# Fitting a nanobody to an LCI fold domain

A protein face that mixes greasy and charged side chains sets a binder a double problem: it must cover the nonpolar patches without stranding the polar groups between them. The strands of this target, an LCI fold domain-containing protein from Morganellaceae, presented such a face, bordered by a polar loop.

Target sequence: MFKKLLMVGAMAAGVFMSSNAMALNKCQNDNVPRNIGGNLYEMYIVNPTDNFANTFERFGIKWYFKGKMGKCEFHTGRPAYQAYYQGRK

Starting nanobody: QVQLVESGGGLVQPGGSLRLSCAASGIKNFDYDMGWYRQAPGKQRELVARSFYSGNPIYADSVKGRFTISRDNDKSTVYLQMNSLKPEDTAVYYCNIRNSGYYGGRFPGSWGQGTQVTVSS

Co-folded model of the target and the binder:
Amino acid sequence: MFKKLLMVGAMAAGVFMSSNAMALNKCQNDNVPRNIGGNLYEMYIVNPTDNFANTFERFGIKWYFKGKMGKCEFHTGRPAYQAYYQGRK
Amino acid sequence: QVQLVESGGGLVQPGGSLRLSCAASGIKNFDYDMGWYRQAPGKQRELVARSFYSGNPIYADSVKGRFTISRDNDKSTVYLQMNSLKPEDTAVYYCNIRNSGYYGGRFPGSWGQGTQVTVSS
Repeated sequence: MFKKLLMVGAMAAGVFMSSNAMALNKCQNDNVPRNIGGNLYEMYIVNPTDNFANTFERFGIKWYFKGKMGKCEFHTGRPAYQAYYQGRK
Repeated sequence: QVQLVESGGGLVQPGGSLRLSCAASGIKNFDYDMGWYRQAPGKQRELVARSFYSGNPIYADSVKGRFTISRDNDKSTVYLQMNSLKPEDTAVYYCNIRNSGYYGGRFPGSWGQGTQVTVSS
């Protein structure tokens, strides 16, 4: 009496989820404060590491960290990290 | 020339839900960010939520856990699902679109005309 060894499918079910090591999206580093109403401005900051100051001053504005935007790449393909800031003038 | 068509505003009771939509047209060969801002009478405009071309969306602290931004890049449309609405969410809600990324350039962005959300018993 044969036993069918149907467990071969279980080993094939170790299918890797396809690697989505996708090309990174472009960094937003135009260094341009943009008015979004009243005296409120927004800007993106790009760093080579995933470390962002809670505040800094530039363009006559005190900027406050509002959130990480994750990894990005420069046009050259160099990886970086970016974050979103707001500040009032 | 980018044009924005907003919909979904209205009057709702506290605890209710609304879904805002903003469809963009005229977008060509560039990456873009889209987001929702709001402005109540006598107050400055504030960010509600922003969906980036890449990366995770961000939310104002006052709406975290209640509002969800999503986008359909094929339709160039952004959505704002607003749940558990409170009277303090009463405002005109504006859609904004702008270039994203390193080479997005000088497109200054575009604003919708706004849609009123009123949360009142």

All structures and binding effects described here were inferred by computation, not observed. Residues are numbered sequentially along each chain, without antibody numbering conventions. Each variant was built on and compared with the template, the best design up to that point.

## D33S/G105R

Relative to the template, D33S/G105R was predicted to bind about the same. In CDR1, Ser33 lost the hydrogen bond that Asp33 had made to target Tyr44. In CDR3, Gly105 had grazed target Arg34, and arginine found no lasting partner. Binder Phe52 gained packing against target Gln28, so the lost bond was perhaps dispensable or compensated. Neither change was kept.

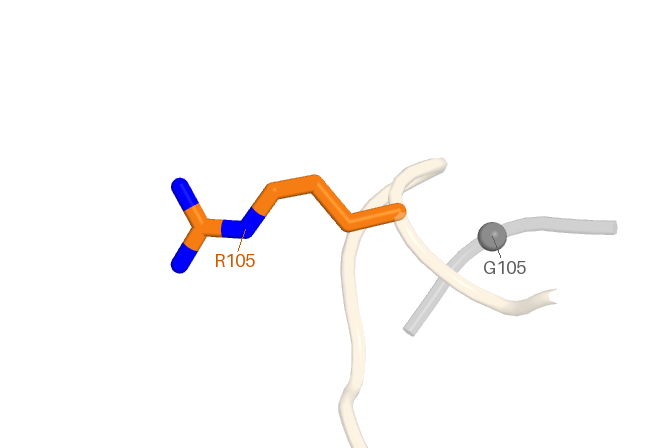
G105R, with the old residue in gray and the new in orange; target residues, blue in these close-ups, are too distant to appear. Here and below, any dashes link polar atoms that lie close in one sampled model; the description keeps to bonds found in a majority of the models.

## F52R/F107L

The F52R/F107L variant was expected to bind less tightly than the template, and was dropped. It could not be placed reliably on the target. Phe52, in CDR2, had rested against target Tyr44 and Met69, whereas binder Phe107 had no stable contact. Putting a charge on that nonpolar patch was the likelier cause, though not an isolated one.

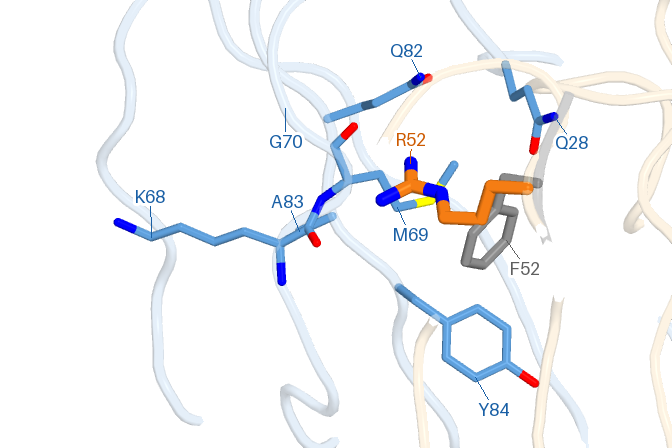
F52R overlaid on the template's pose, near target Gln28, Met69 and Tyr84.

## I58V

When I58V was applied, predicted binding went up. Ile58, in CDR2, had packed against target Tyr84; valine kept that contact and added target Lys66 and Gly67. Binder Arg50 also settled against Tyr84, while the backbones of binder Arg45 and Tyr53 bonded to target Arg88 and Gln28, respectively. Trimming one methyl group may have let the nanobody sit closer. This variant became the template.

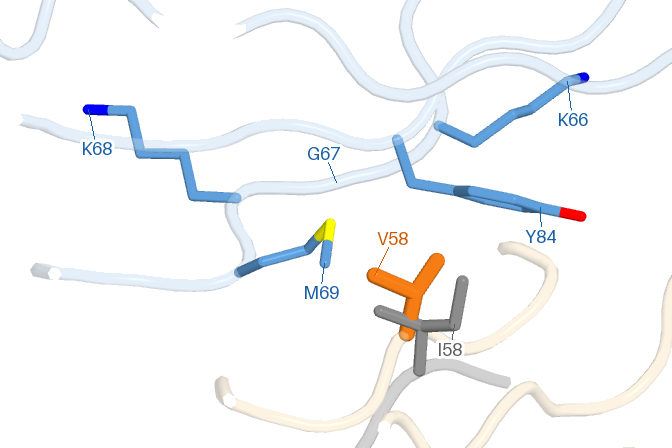
I58V beside target Lys66, Gly67 and Tyr84.

## F52M

With F52M applied, modelled binding was reduced, and Phe52 stayed. Its ring had touched target Tyr44, Met69 and Tyr84, but the methionine variant had no dependable pose. Methionine is hydrophobic yet flexible, which suggested that the patch needed a rigid, flat partner.

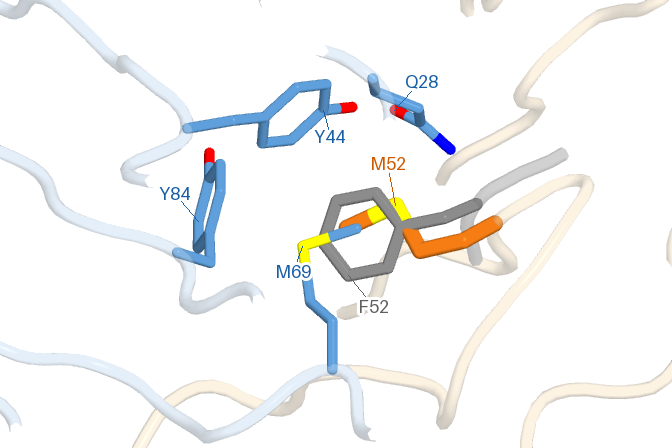
F52M among target Tyr44, Met69 and Tyr84.

## G55P/N56S

For G55P/N56S, the computed result was a large loss of binding, and the pair was discarded. In CDR2, Gly55 had brushed target Asn25 and Met69, while Asn56 packed on Met69 and hydrogen-bonded to it, backbone to backbone. No convincing complex emerged. Proline cannot adopt many of glycine's conformations and may have distorted the turn, although serine could share the blame.

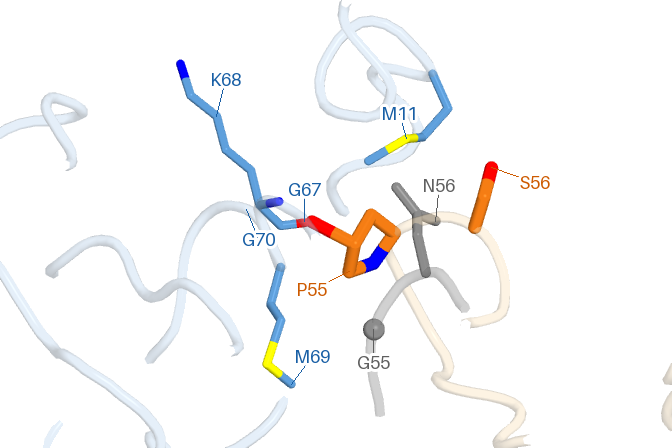
G55P/N56S near target Lys68, Met69 and Gly70.

## V58K

Introducing V58K sharply lowered predicted affinity, so valine remained. Its contacts with target Lys66, Gly67 and Tyr84 gave way to an uncertain pose. A long, positive side chain plausibly fitted poorly in a snug space flanked by target Lys66 and Lys68.

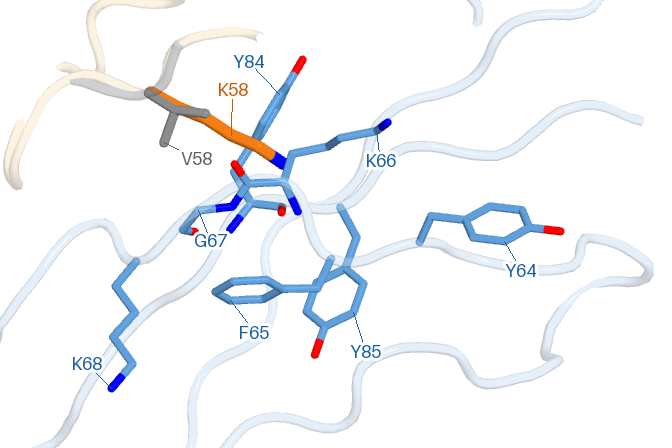
V58K overlaid on the template's pose, near target Lys66, Gly67, Lys68 and Tyr84.

## V58D/Y102R

Relative to the template, V58D/Y102R was predicted to bind far worse and was rejected. The changes replaced Val58 at the target Tyr84 patch and CDR3 Tyr102 against target Asn29, leaving no trustworthy pose. Aspartate might seem suited to the neighboring lysines, but burying a carboxylate is costly. Either charge may have been unwelcome at position 58, although Y102R clouded that inference.

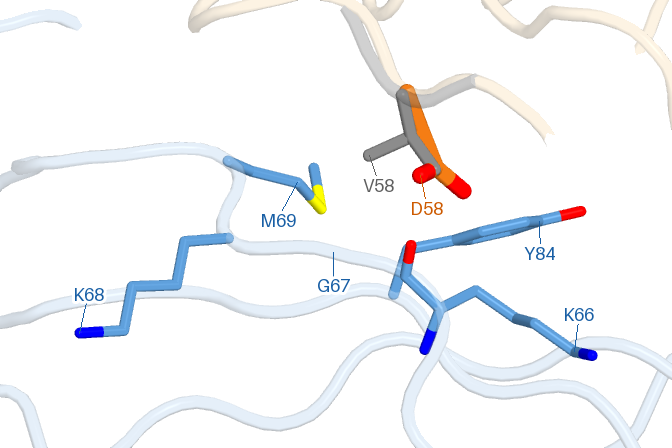
V58D overlaid on the template's pose, near target Lys66, Lys68 and Tyr84.

## Y53L/R98Y

The Y53L/R98Y variant was expected to bind about as well as the template, which was retained. In CDR2, Leu53 lost the backbone hydrogen bond to target Gln28. In CDR3, Arg98 had formed salt bridges with target Asp30 and Glu42 while lying near the like-charged target Arg34; tyrosine instead packed on Arg34 and Ile36. Binder Arg50 and Ser54 gained hydrogen bonds to target Tyr84 and Gln82, respectively. These gains, with relief from repulsion, may have balanced the losses.

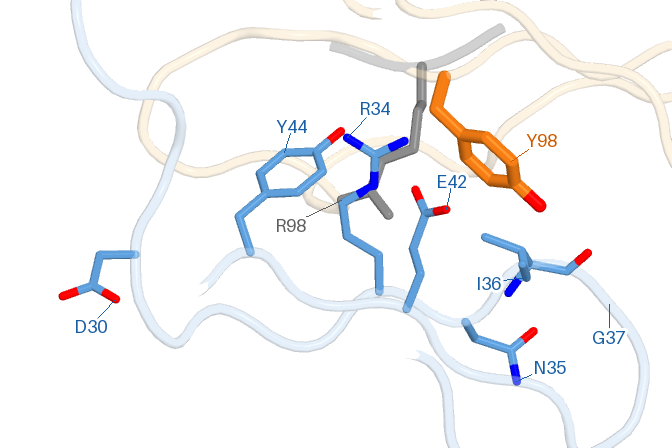
R98Y near target Asp30, Arg34, Ile36 and Glu42.

## R98E/N99W

When R98E/N99W was applied, predicted binding fell steeply, and the template stood. The variant had no well-defined pose. Glutamate would put a negative charge where Arg98 had paired with target Asp30 and Glu42, probably turning attraction into repulsion. Binder Asn99 had no persistent contact, but tryptophan's bulk could also have disturbed CDR3.

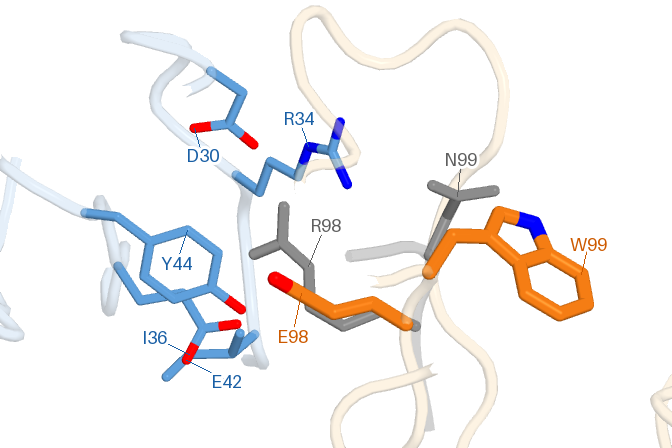
R98E/N99W overlaid on the template's pose, near target Asp30, Arg34 and Glu42.

## D33N/P57E

With D33N/P57E applied, modelled binding was roughly maintained. Asn33 preserved aspartate's hydrogen bonds to target Gln28 and Tyr44, so these apparently needed no charge. In CDR2, Pro57 had skimmed target Lys68, but glutamate formed no steady salt bridge. The pose shifted: binder Tyr53 traded its backbone bond for packing on target Asn25, Gln28 and Met69, while binder Phe52 left target Tyr44. The pair was not adopted.

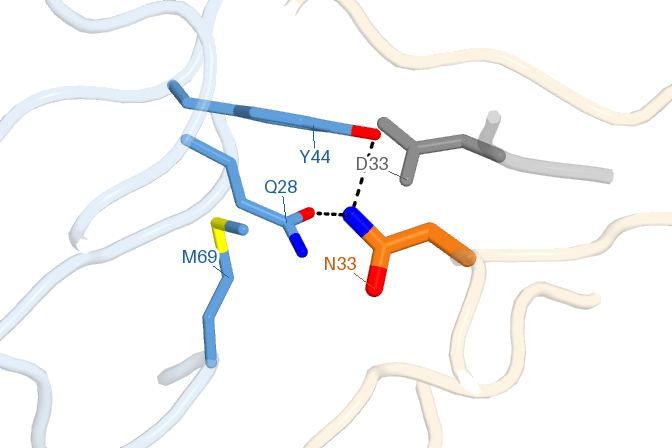
D33N beside target Gln28, Tyr44 and Met69.

## N56V/V58R

For N56V/V58R, the computed result was a severe loss of binding, with no credible pose, and both changes were abandoned. Arginine again brought length and positive charge to Val58's site beside target Lys66. Branched valine might also have strained the backbone pairing between binder position 56 and target Met69.

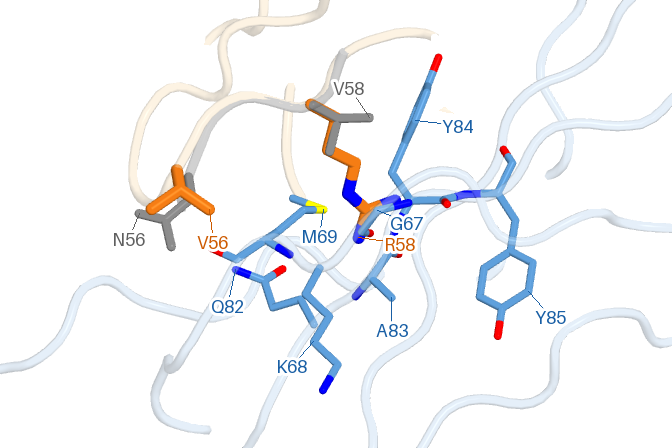
N56V/V58R overlaid on the template's pose, near target Gly67, Met69 and Tyr84.

## F52I

Introducing F52I greatly lowered predicted affinity, and phenylalanine was retained. The binder's placement became unreliable. Isoleucine, short and branched, probably could not span target Tyr44, Met69 and Tyr84 as the ring had. As with methionine, hydrophobicity alone seemed insufficient.

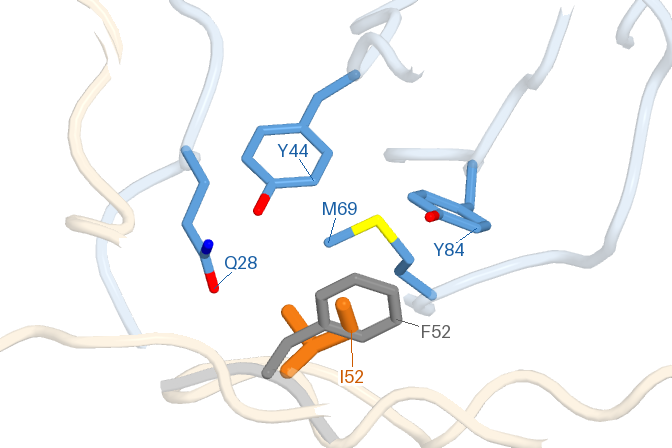
F52I among target Tyr44, Met69 and Tyr84.

## G101R/Y102W

Relative to the template, G101R/Y102W was predicted to bind better and took its place. Binder Gly101 had only grazed target Arg34; Arg101 made a backbone hydrogen bond to target Asn29. Trp102 merely brushed Asn29 and Arg34, whereas tyrosine had packed on Asn29. Binder Ser54 gained hydrogen bonds to target Gln82, though binder Tyr53 lost its bond to target Gln28. The new side chains' contacts explained little; a change in loop shape was possible.

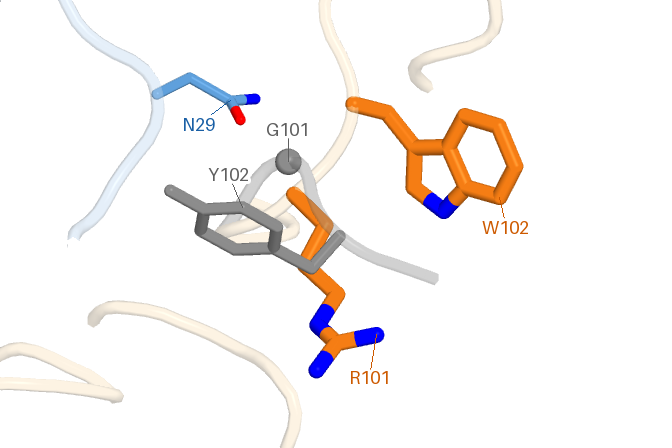
G101R/Y102W beside target Asn29, with the old binder overlaid on the new pose.

## S54T/R98S

The S54T/R98S variant was expected to bind far more tightly than the template, and replaced it. In CDR2, Ser54 had bonded to target Gln82 and the Lys26 backbone. Thr54 instead packed on target Asn25 and bonded to Gln28 through both backbone and side chain.

Ser98 exchanged arginine's salt bridge with target Glu42 for a hydrogen bond, packed on target Ile36 and removed a positive charge from beside target Arg34. Binder Asn96 and Gly109 now bonded to the backbone of target Ile36 and Asn35, respectively, and binder Trp111 moved its packing from Ile36 to target Leu40. The smaller residue may have let CDR3 approach this strand, but neither change was tested alone.

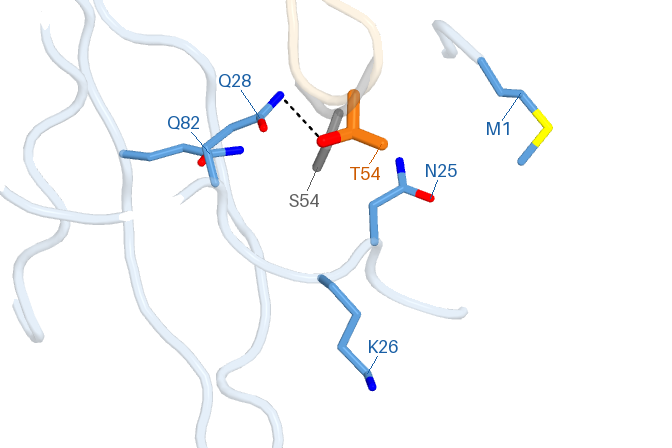
S54T near target Asn25, Lys26, Gln28 and Gln82.

## S98P

When S98P was applied, predicted binding dropped sharply, so serine stayed. Proline packed on target Ile36 and Glu42 but lost the hydrogen bond to Glu42. The pose shifted, costing framework Tyr37 its contacts with target Leu40 and Gln86. Smallness was apparently not enough: proline lacks a hydrogen-bond donor and constrains the backbone.

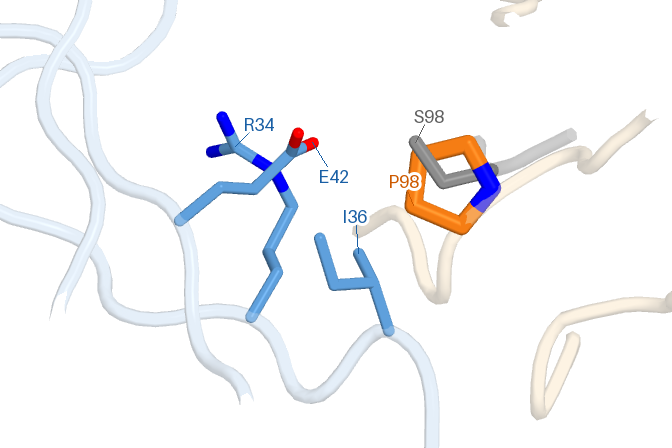
S98P beside target Arg34, Ile36 and Glu42.

## F107H/P108L

With F107H/P108L applied, modelled binding was reduced, and the pair was set aside. In CDR3, His107 lost phenylalanine's faint contact with target Asn35, and Leu108 only skimmed that residue where proline had packed against it. Gains elsewhere, including a bond from binder Gln44 to target Arg88, did not compensate. Proline may have braced the loop beside the target strand.

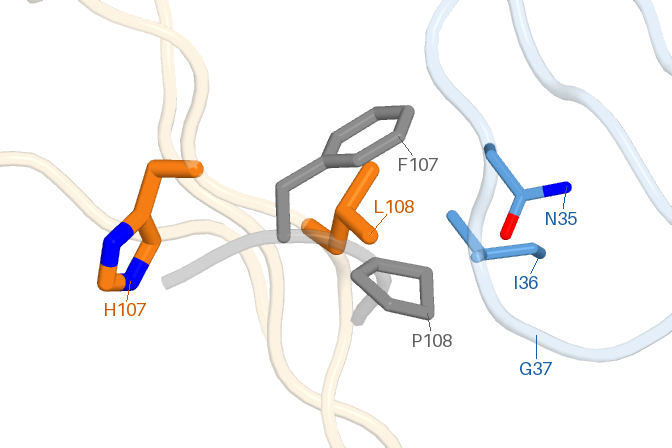
F107H/P108L near target Asn35, Ile36 and Gly37.

## T54S/N56L

For T54S/N56L, the computed result was a loss of binding, and the template was kept. Ser54 retained the backbone bond to target Gln28 and bonded to the target Lys26 backbone, but lost threonine's side-chain bond to Gln28 and its packing on target Asn25. Leu56 preserved asparagine's contacts with target Met69. The contacts pointed toward position 54, although an effect of leucine could not be excluded.

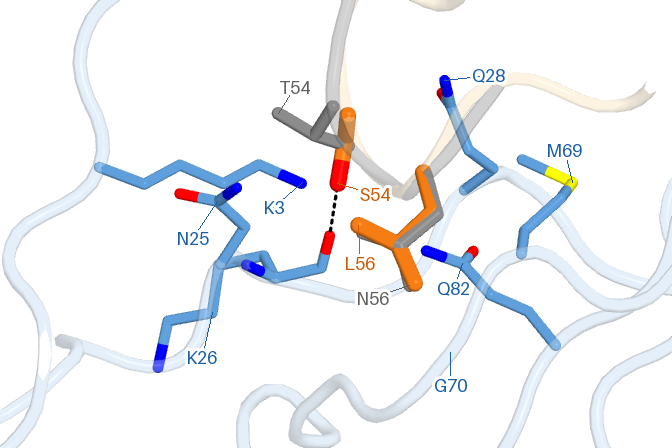
T54S/N56L near target Asn25, Lys26, Gln28 and Met69.

## What this target wants from a binder

The best design carried S54T/I58V/R98S/G101R/Y102W. It was predicted to bind far better than the starting nanobody, with moderate confidence in its interface.

Final nanobody: QVQLVESGGGLVQPGGSLRLSCAASGIKNFDYDMGWYRQAPGKQRELVARSFYTGNPVYADSVKGRFTISRDNDKSTVYLQMNSLKPEDTAVYYCNISNSRWYGGRFPGSWGQGTQVTVSS

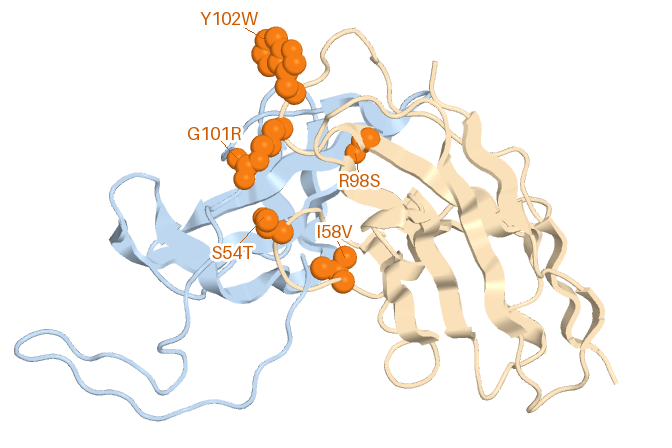
The final complex, with the target in pale blue, the binder in pale orange and the changed side chains as orange spheres.

The predictions favored an aromatic ring at binder position 52, spanning target Tyr44, Met69 and Tyr84, and a compact hydrophobic residue at 58, against target Gly67 and Tyr84. Between them, Asn56 paired with the target Met69 backbone, and Thr54 offered a small polar side chain to target Gln28. In CDR3, they favored a small hydrogen-bond donor at 98 facing target Glu42, with Pro108 and Gly109 lying along target Asn35. Arg101 and Trp102 were favored as a pair, for less clear reasons. Binder Tyr37, Leu47, Arg50 and Trp111 supported the interface but were never varied.

The predictions argued against aliphatic replacements for binder Phe52, lysine at 58 and proline at 98. With less certainty, because the changes came in pairs, they also disfavored other charges at 52 or 58, glutamate at 98, proline at 55 and replacement of Asn56 or Pro108.